The surface this nanobody covers combines short strands, flanking loops and a helical edge, mixing hydrophobic side chains with charged ones. It belongs to the 2Fe-2S ferredoxin-type domain of Na(+)-translocating NADH-quinone reductase subunit F from Neisseria meningitidis serogroup B.

Target sequence: GDITIKVNGEKELTMPAGGKLLGALANEGIFIPSACGGGGSCGQCRVVVKSGGGDILPTELSHISKREAREGCRLSCQVNVKTDMDIEVPEEV

Starting nanobody: EVQLVESGGGLVQPGGSLRLSCAASGFYFPIFHMSWVRQAPGKGLEWIGRIDYEGSTNYNPSLKSLVTISRDNSKNTLYLQMNSLRAEDTATYYCARDRRKSTSDDLSALKYWGQGTTVTVSS

A model of the two together, with the target as the first chain:
């Protein structure tokens, strides 16, 4: 079924579940820098996930400290789109 | 809750230097651009510059030779270094969280501001 992603507390996106957050945001015109093309190796595609998004992955932990993870920092190229999410991105949408 | 607290202001002699700090809390500082803005007594707001979350800076051309903006993401802190200060640099200095896509966008788009720190340049 469809899920809802709330962005920056102001924009609500509805989409089918599936795929990675980086790509889902790009489909909606929201672009987050990624030098590695979403492979998880560059650590650049950072967002804050306030709710949803599942457990942090081992690929993320090489770029994101435990403190940063507790504050909600995730790599958008590694976050699965499975449930409703509330996120912050660097720029206004 | 987003909080920004400036410090480091005070009295400085003409020609002096001063470094201001802005302590951030209540949000994940490392993914946000940050701006410095000042307001001289009786004057409007004057944008000083911005540092993006990856460290690139963009400055008001009229102030570029006087200021340097830096950040330390491990300490959630933004800095403004000011050199060769003159009486006209007397102002209240604010930091603001900056989500604008372009620095040419109006300052009214900056939604979260500190309380400001006052710098007085006088003999």

All structures and outcomes here are computed, and none has been confirmed by experiment. Numbering runs sequentially along each chain, not by an antibody scheme. Each candidate mutates the best binder so far, called the incumbent.

## Candidate 1

Problem: Is the I31→L + F32→Y + Y53→L version a better binder than the starting design?

Solution: Yes, it is predicted to be better, and becomes the incumbent. The start has no reliable placement on the target. Now, in CDR1, L31 rests against target R46, V47, V48, E88, V89 and P90, while Y32 hydrogen-bonds to target E88, as phenylalanine's side chain cannot. In CDR2, L53 meets target P90. The mutations share the credit.

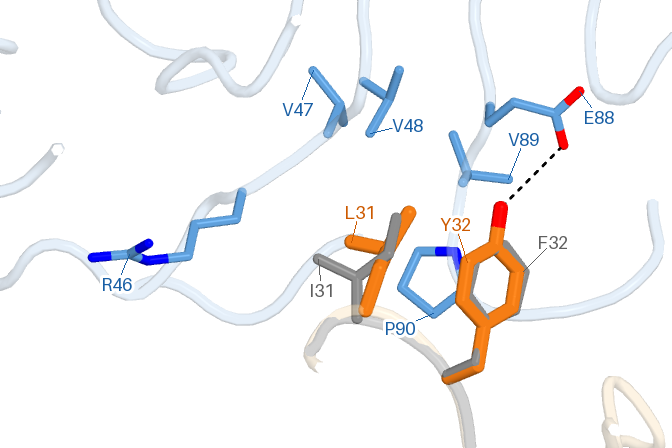
I31→L + F32→Y, with old side chains gray, new ones orange, and target R46–V48 and E88–P90 blue. These views use one predicted model apiece and draw its polar contacts as dashes; a bond that most other predictions lack is treated as absent in the text.

## Candidate 2

Problem: Does Y28→R + L31→M + H33→N improve affinity?

Solution: No, predicted affinity is far poorer. In the incumbent, Y28 hydrogen-bonds to target R46 and E68 and lies against target V48, E71 and C73, while H33 hydrogen-bonds to target E91. Replacing both along with L31 leaves no convincing pose, perhaps because much of CDR1's grip changes at once.

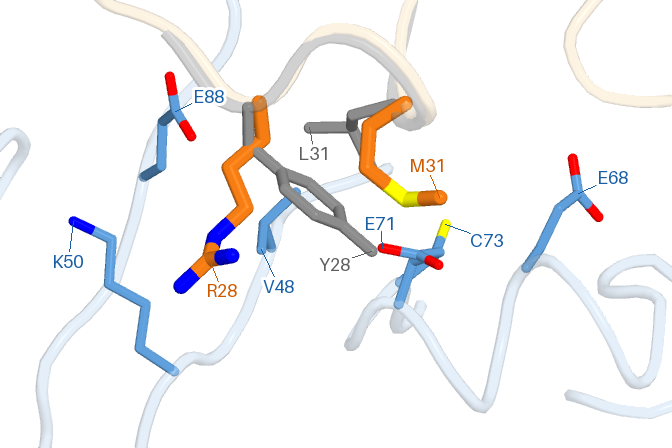
L31→M + Y28→R near target V48, E68 and E88, with the incumbent overlaid on the new pose.

## Candidate 3

Problem: Is P30→H + E54→D + S104→Y deleterious to binding?

Solution: Yes, severely so in the prediction, and the pose becomes uncertain. None of the original residues, one in each CDR, touches the target steadily, so the contacts do not explain the loss.

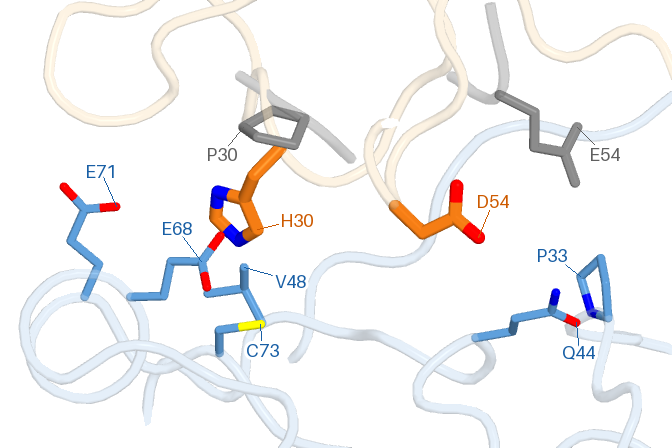
P30→H + E54→D with target Q44, V48, E68 and C73.

## Candidate 4

Problem: What is the call on H33→Y + L53→Y: keep, cut or indifferent?

Solution: Cut; modelled binding worsens. Larger rings replace H33, bonded to target E91, and L53, resting on target P90. Crowding is possible, but without a dependable new pose neither mutation can be singled out.

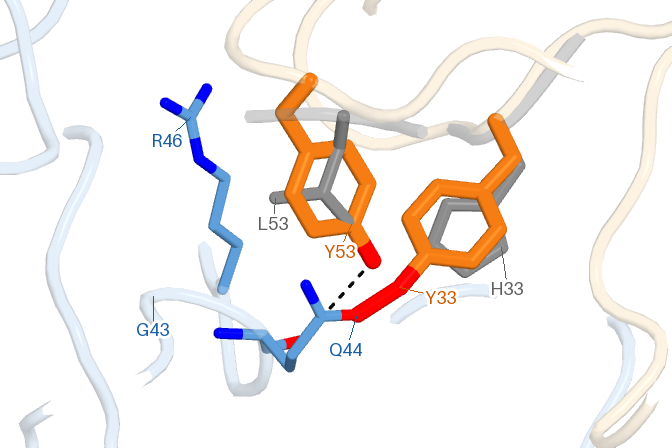
L53→Y + H33→Y near target G43, Q44 and R46, with the incumbent overlaid.

## Candidate 5

Problem: Would Y28→R + E54→M make a better binder than the incumbent?

Solution: No, it is predicted to be far poorer, with no settled placement. Binder E54 has no steady contact to lose, so suspicion falls on replacing Y28 with a positive charge near target R46, though that mutation is not isolated.

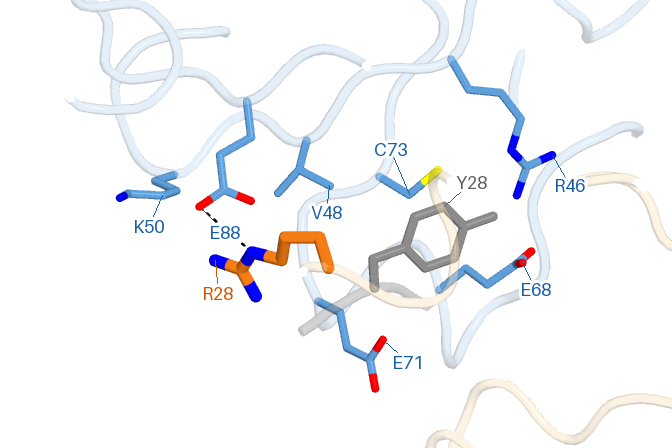
Y28→R among target R46, V48, E68 and C73.

## Candidate 6

Problem: Does Y28→W + H33→N + L53→M give better affinity?

Solution: No, computed affinity falls sharply, and no clear pose emerges. Tryptophan stays aromatic but lacks tyrosine's hydroxyl for bonding to target R46 and E68. The binder's contacts with target E91 and P90 may suffer too, through the other two mutations.

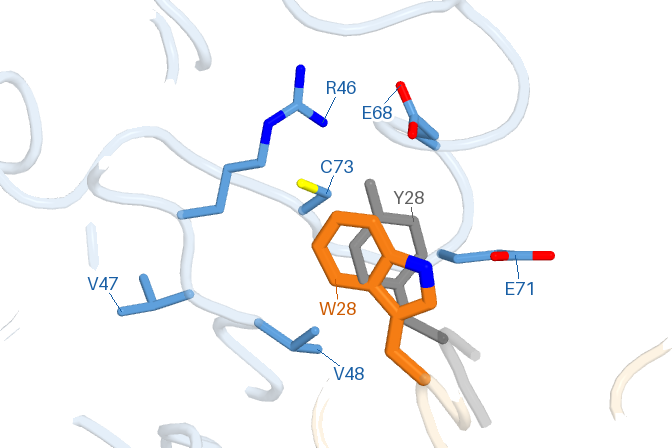
Y28→W beside target R46, V48 and E68.

## Candidate 7

Problem: Does K101→F harm binding?

Solution: Yes, the predicted harm is large, and the pose is no longer trustworthy. K101, in CDR3, lies against target E91 and E92. Its positive charge plausibly suits this acidic pair better than a hydrophobic ring does.

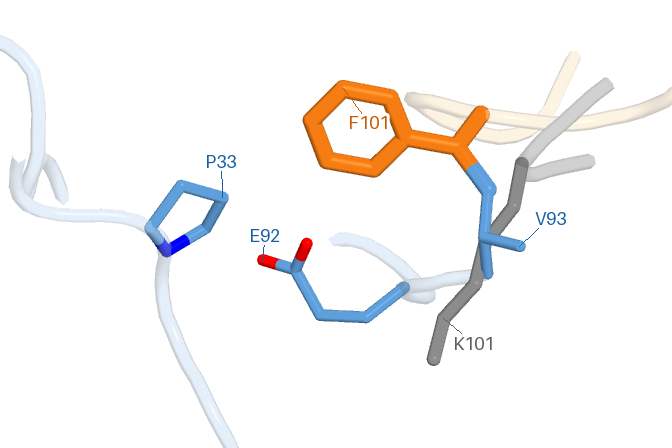
K101→F near target P33, E92 and V93, with the incumbent overlaid.

## Candidate 8

Problem: Keep, cut or indifferent for Y32→K + H33→V?

Solution: Cut; expected binding is much weaker, with no reliable placement. Binder Y32 and H33 hydrogen-bond to target E88 and E91, respectively. Valine's side chain cannot do so, and adding lysine's charge near these acids apparently fails to compensate.

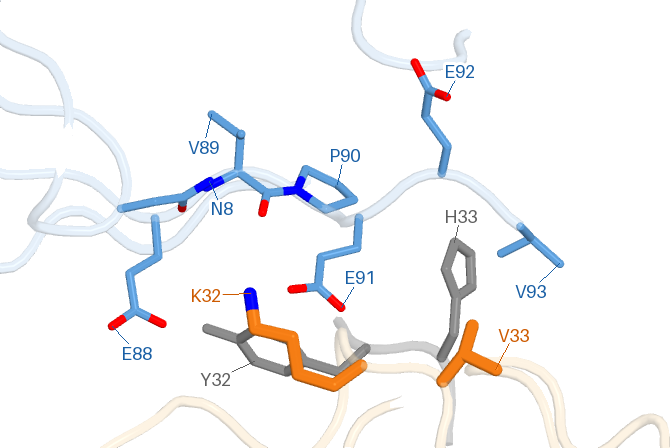
Y32→K + H33→V with target E88, P90 and E91.

## Candidate 9

Problem: Is the K101→N version the better binder?

Solution: No, it is modelled as poorer, and its pose is doubtful. The loss is smaller than with phenylalanine, perhaps because asparagine remains polar, although it lacks lysine's reach and charge for target E91 and E92.

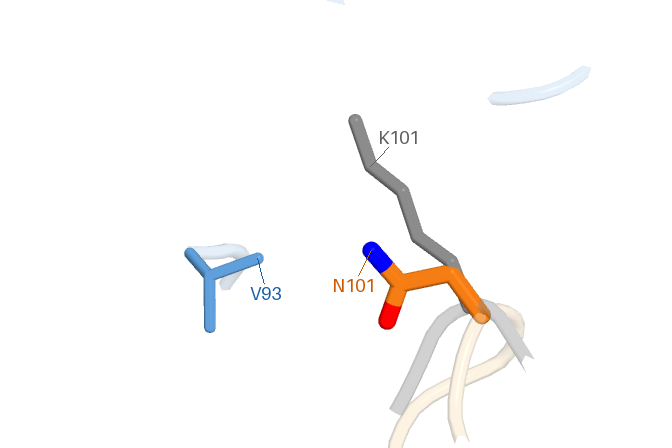
K101→N near target V93, with the incumbent overlaid.

## Candidate 10

Problem: Does affinity rise with H33→Y + E54→D + K101→R?

Solution: No, predicted affinity drops steeply, leaving no credible pose. Arginine preserves the charge that faces target E91 and E92 in the incumbent, but that is not enough here. Either its shape or the accompanying mutations could be responsible.

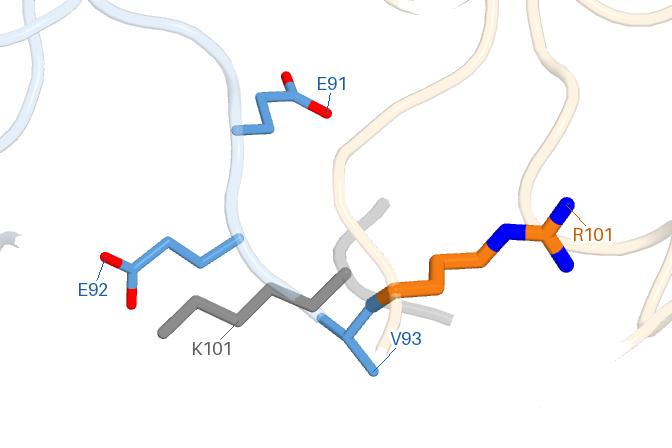
K101→R beside target E91, E92 and V93.

## Candidate 11

Problem: Is H33→Y + D98→G + K101→G deleterious?

Solution: Yes, computed binding is far worse, and the placement is unresolved. Binder D98 only grazes target P90, but H33 and K101 both engage target E91. Two glycines remove side chains and may also loosen CDR3.

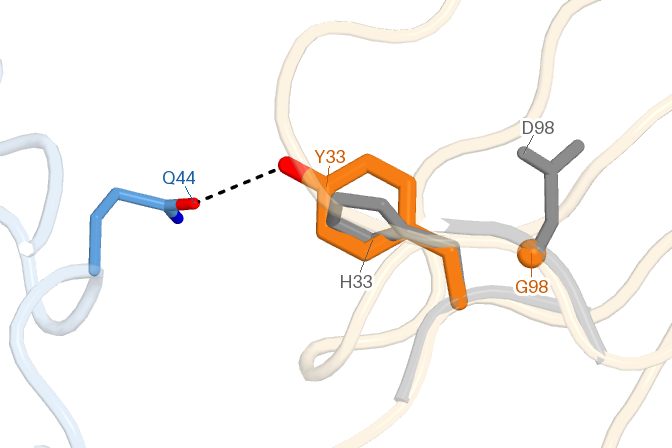
H33→Y + D98→G near target Q44, with the incumbent overlaid.

## Candidate 12

Problem: Should we keep or cut P30→H + H33→Y + K101→F, or does it not matter?

Solution: Cut; predicted binding worsens greatly, without a convincing pose. Binder P30 has no steady partner, whereas K101→F, facing target E91 and E92, is already damaging alone and could account for the result.

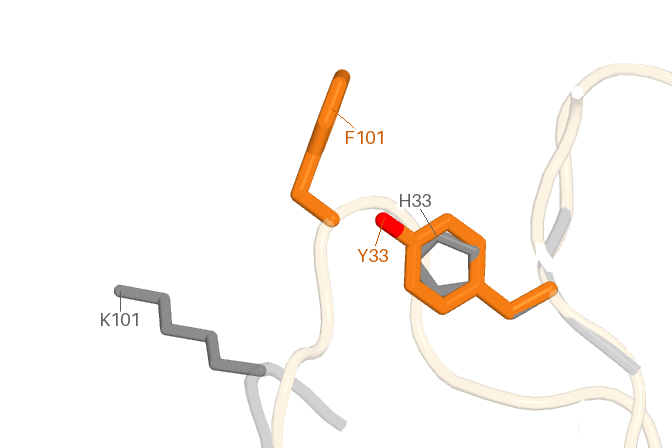
K101→F + H33→Y, with the incumbent overlaid on the new pose.

## Candidate 13

Problem: Does the P30→M + H33→Y version outdo the incumbent?

Solution: Yes, it is predicted to bind far better, and both mutations carry forward. Where proline has no steady contact, M30 reaches target C73. Y33 gives up histidine's hydrogen bond to target E91 and only brushes target Q44.

The pose also shifts. Binder Y28 leaves target E68 and C73 and meets target E88, while binder Y32 gains packing against target P90 and a hydrogen bond to the target's E91 backbone. Methionine's flexible, nonpolar chain seems suited to cysteine, but neither mutation is tested alone.

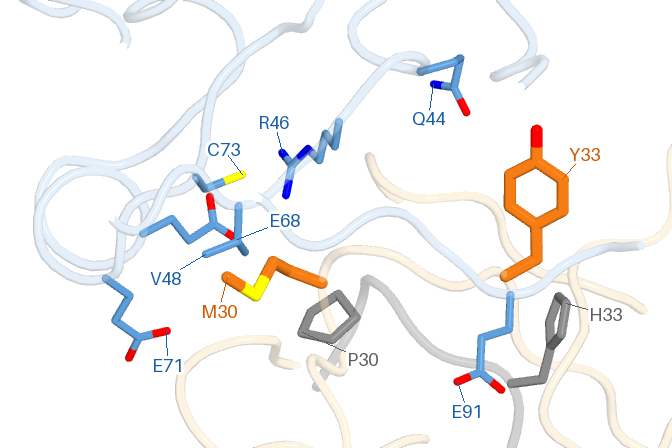
P30→M + H33→Y with target Q44, C73 and E91.

## Candidate 14

Problem: Does M30→A + L53→Y + E54→T bring better affinity?

Solution: No, modelled affinity is far poorer, and the pose becomes unreliable. In the shifted incumbent, L53 lies against target Q44 and R46, and E54 touches target G43 and hydrogen-bonds to target H63. Both are replaced, while alanine is probably too short to reach target C73.

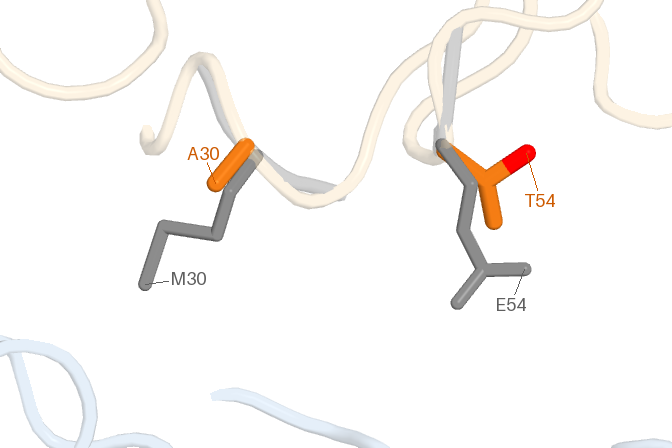
E54→T + M30→A, with the incumbent overlaid on the new pose.

## Candidate 15

Problem: Is L31→M + D52→H damaging to binding?

Solution: Yes, heavily, by prediction. M31 keeps leucine's contacts and adds target E88 and V89, but H52 loses aspartate's contact with target Q44. Binder E54 leaves target G43 and gains a salt bridge to target R46, binder Y33 bonds to target Q44, and binder R99 leaves target P90. These mixed changes do not readily explain so large a loss.

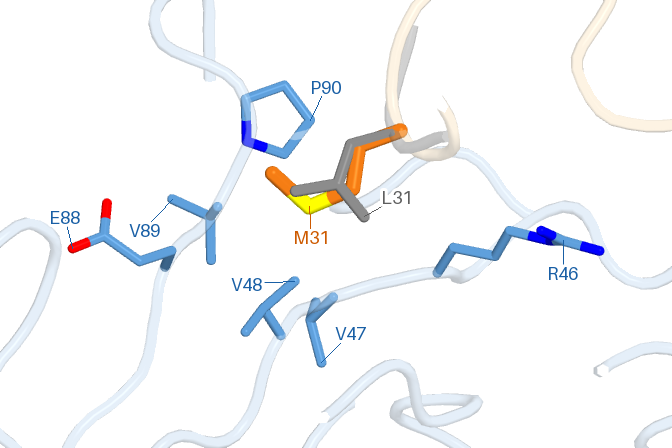
L31→M against target R46–V48 and E88–P90.

## Candidate 16

Problem: How would you call M30→V + E54→D: keep, cut or indifferent?

Solution: Cut; computed binding worsens. V30 touches target E68 instead of C73, and D54 merely skims target C42 and Q44, losing the bond to target H63. Both side chains are shorter, suggesting that reach matters more than the contacts binder L31 and Y33 pick up.

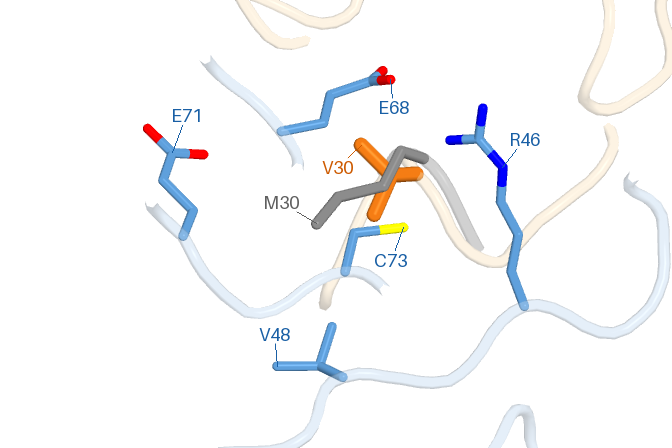
M30→V near target V48, E68 and C73.

## Candidate 17

Problem: Is the R99→F version a better binder?

Solution: Yes, slightly better in the prediction, and it becomes the incumbent. In CDR3, R99 bonds to the target's Q44 backbone and touches target P90 and E92. F99 instead sits against target P33 and P90, while binder D52 gains a hydrogen bond to target Q44. Aromatic rings pair well with prolines, which may help offset the lost contacts.

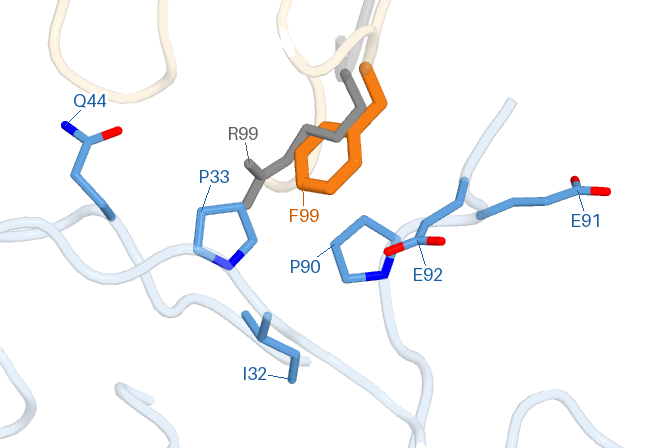
R99→F with target P33, Q44 and P90.

## Candidate 18

Problem: Does D52→K + E54→W improve on the incumbent's affinity?

Solution: No, expected affinity is far poorer. K52 loses the bond to target Q44, and binder F99 leaves both target prolines. W54 retains hydrogen bonds to the target's H63 neighbourhood only in part: it keeps the one to the G43 backbone, loses the one to H63, and adds packing against target Q44 and R46. Extra bulk apparently cannot replace the lost interactions, though swapping two acids for a base and a ring may also matter.

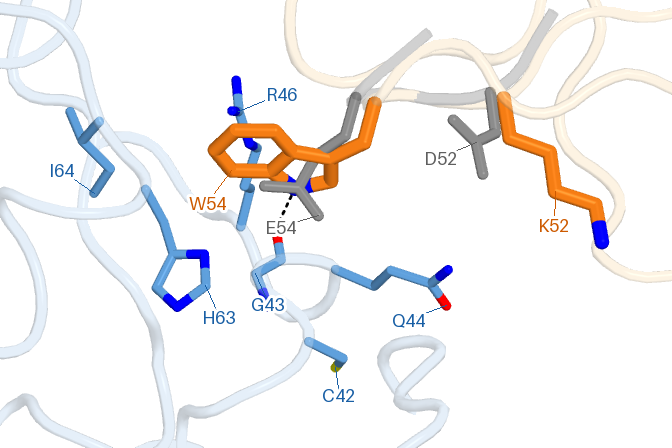
E54→W + D52→K among target G43, Q44, R46 and H63.

## What this target wants

The best design overall is candidate 17, carrying P30→M + I31→L + F32→Y + H33→Y + Y53→L + R99→F. It is predicted to bind far better than the start, with a confidently modelled interface.

Final sequence: EVQLVESGGGLVQPGGSLRLSCAASGFYFMLYYMSWVRQAPGKGLEWIGRIDLEGSTNYNPSLKSLVTISRDNSKNTLYLQMNSLRAEDTATYYCARDFRKSTSDDLSALKYWGQGTTVTVSS

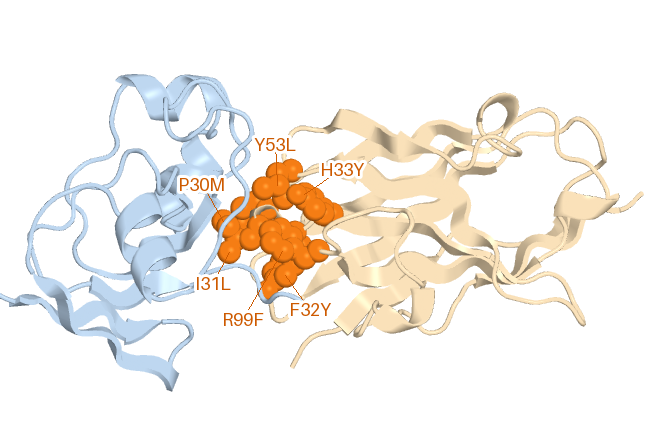
The final complex, with the target pale blue, the binder pale orange and mutated side chains as orange spheres.

The predictions favor a hydrophobic and aromatic CDR1: Y28 on target V48 and E88, a long M30 on target C73, L31 across target R46–V48, and Y32 on target P90, bonding to the target's E91 backbone.

In CDR2 they favor two acids flanking a leucine. D52 bonds to target Q44, L53 covers target Q44 and R46, and E54 reaches the target's G43 backbone and H63. In CDR3, R97 forms a salt bridge with target E91, and an aromatic F99 is mildly preferred against target P33 and P90. Framework N73 and S74, never varied, hydrogen-bond to target E68 and R67, respectively.

The predictions disfavor replacing binder K101, at least in the earlier pose, where it meets the target's acids. They also disfavor combinations that replace binder Y28 or D52, shorten M30 or E54, or restore tyrosine at position 53, although those verdicts belong to whole combinations. Even conservative swaps and added contacts can accompany weaker predicted binding.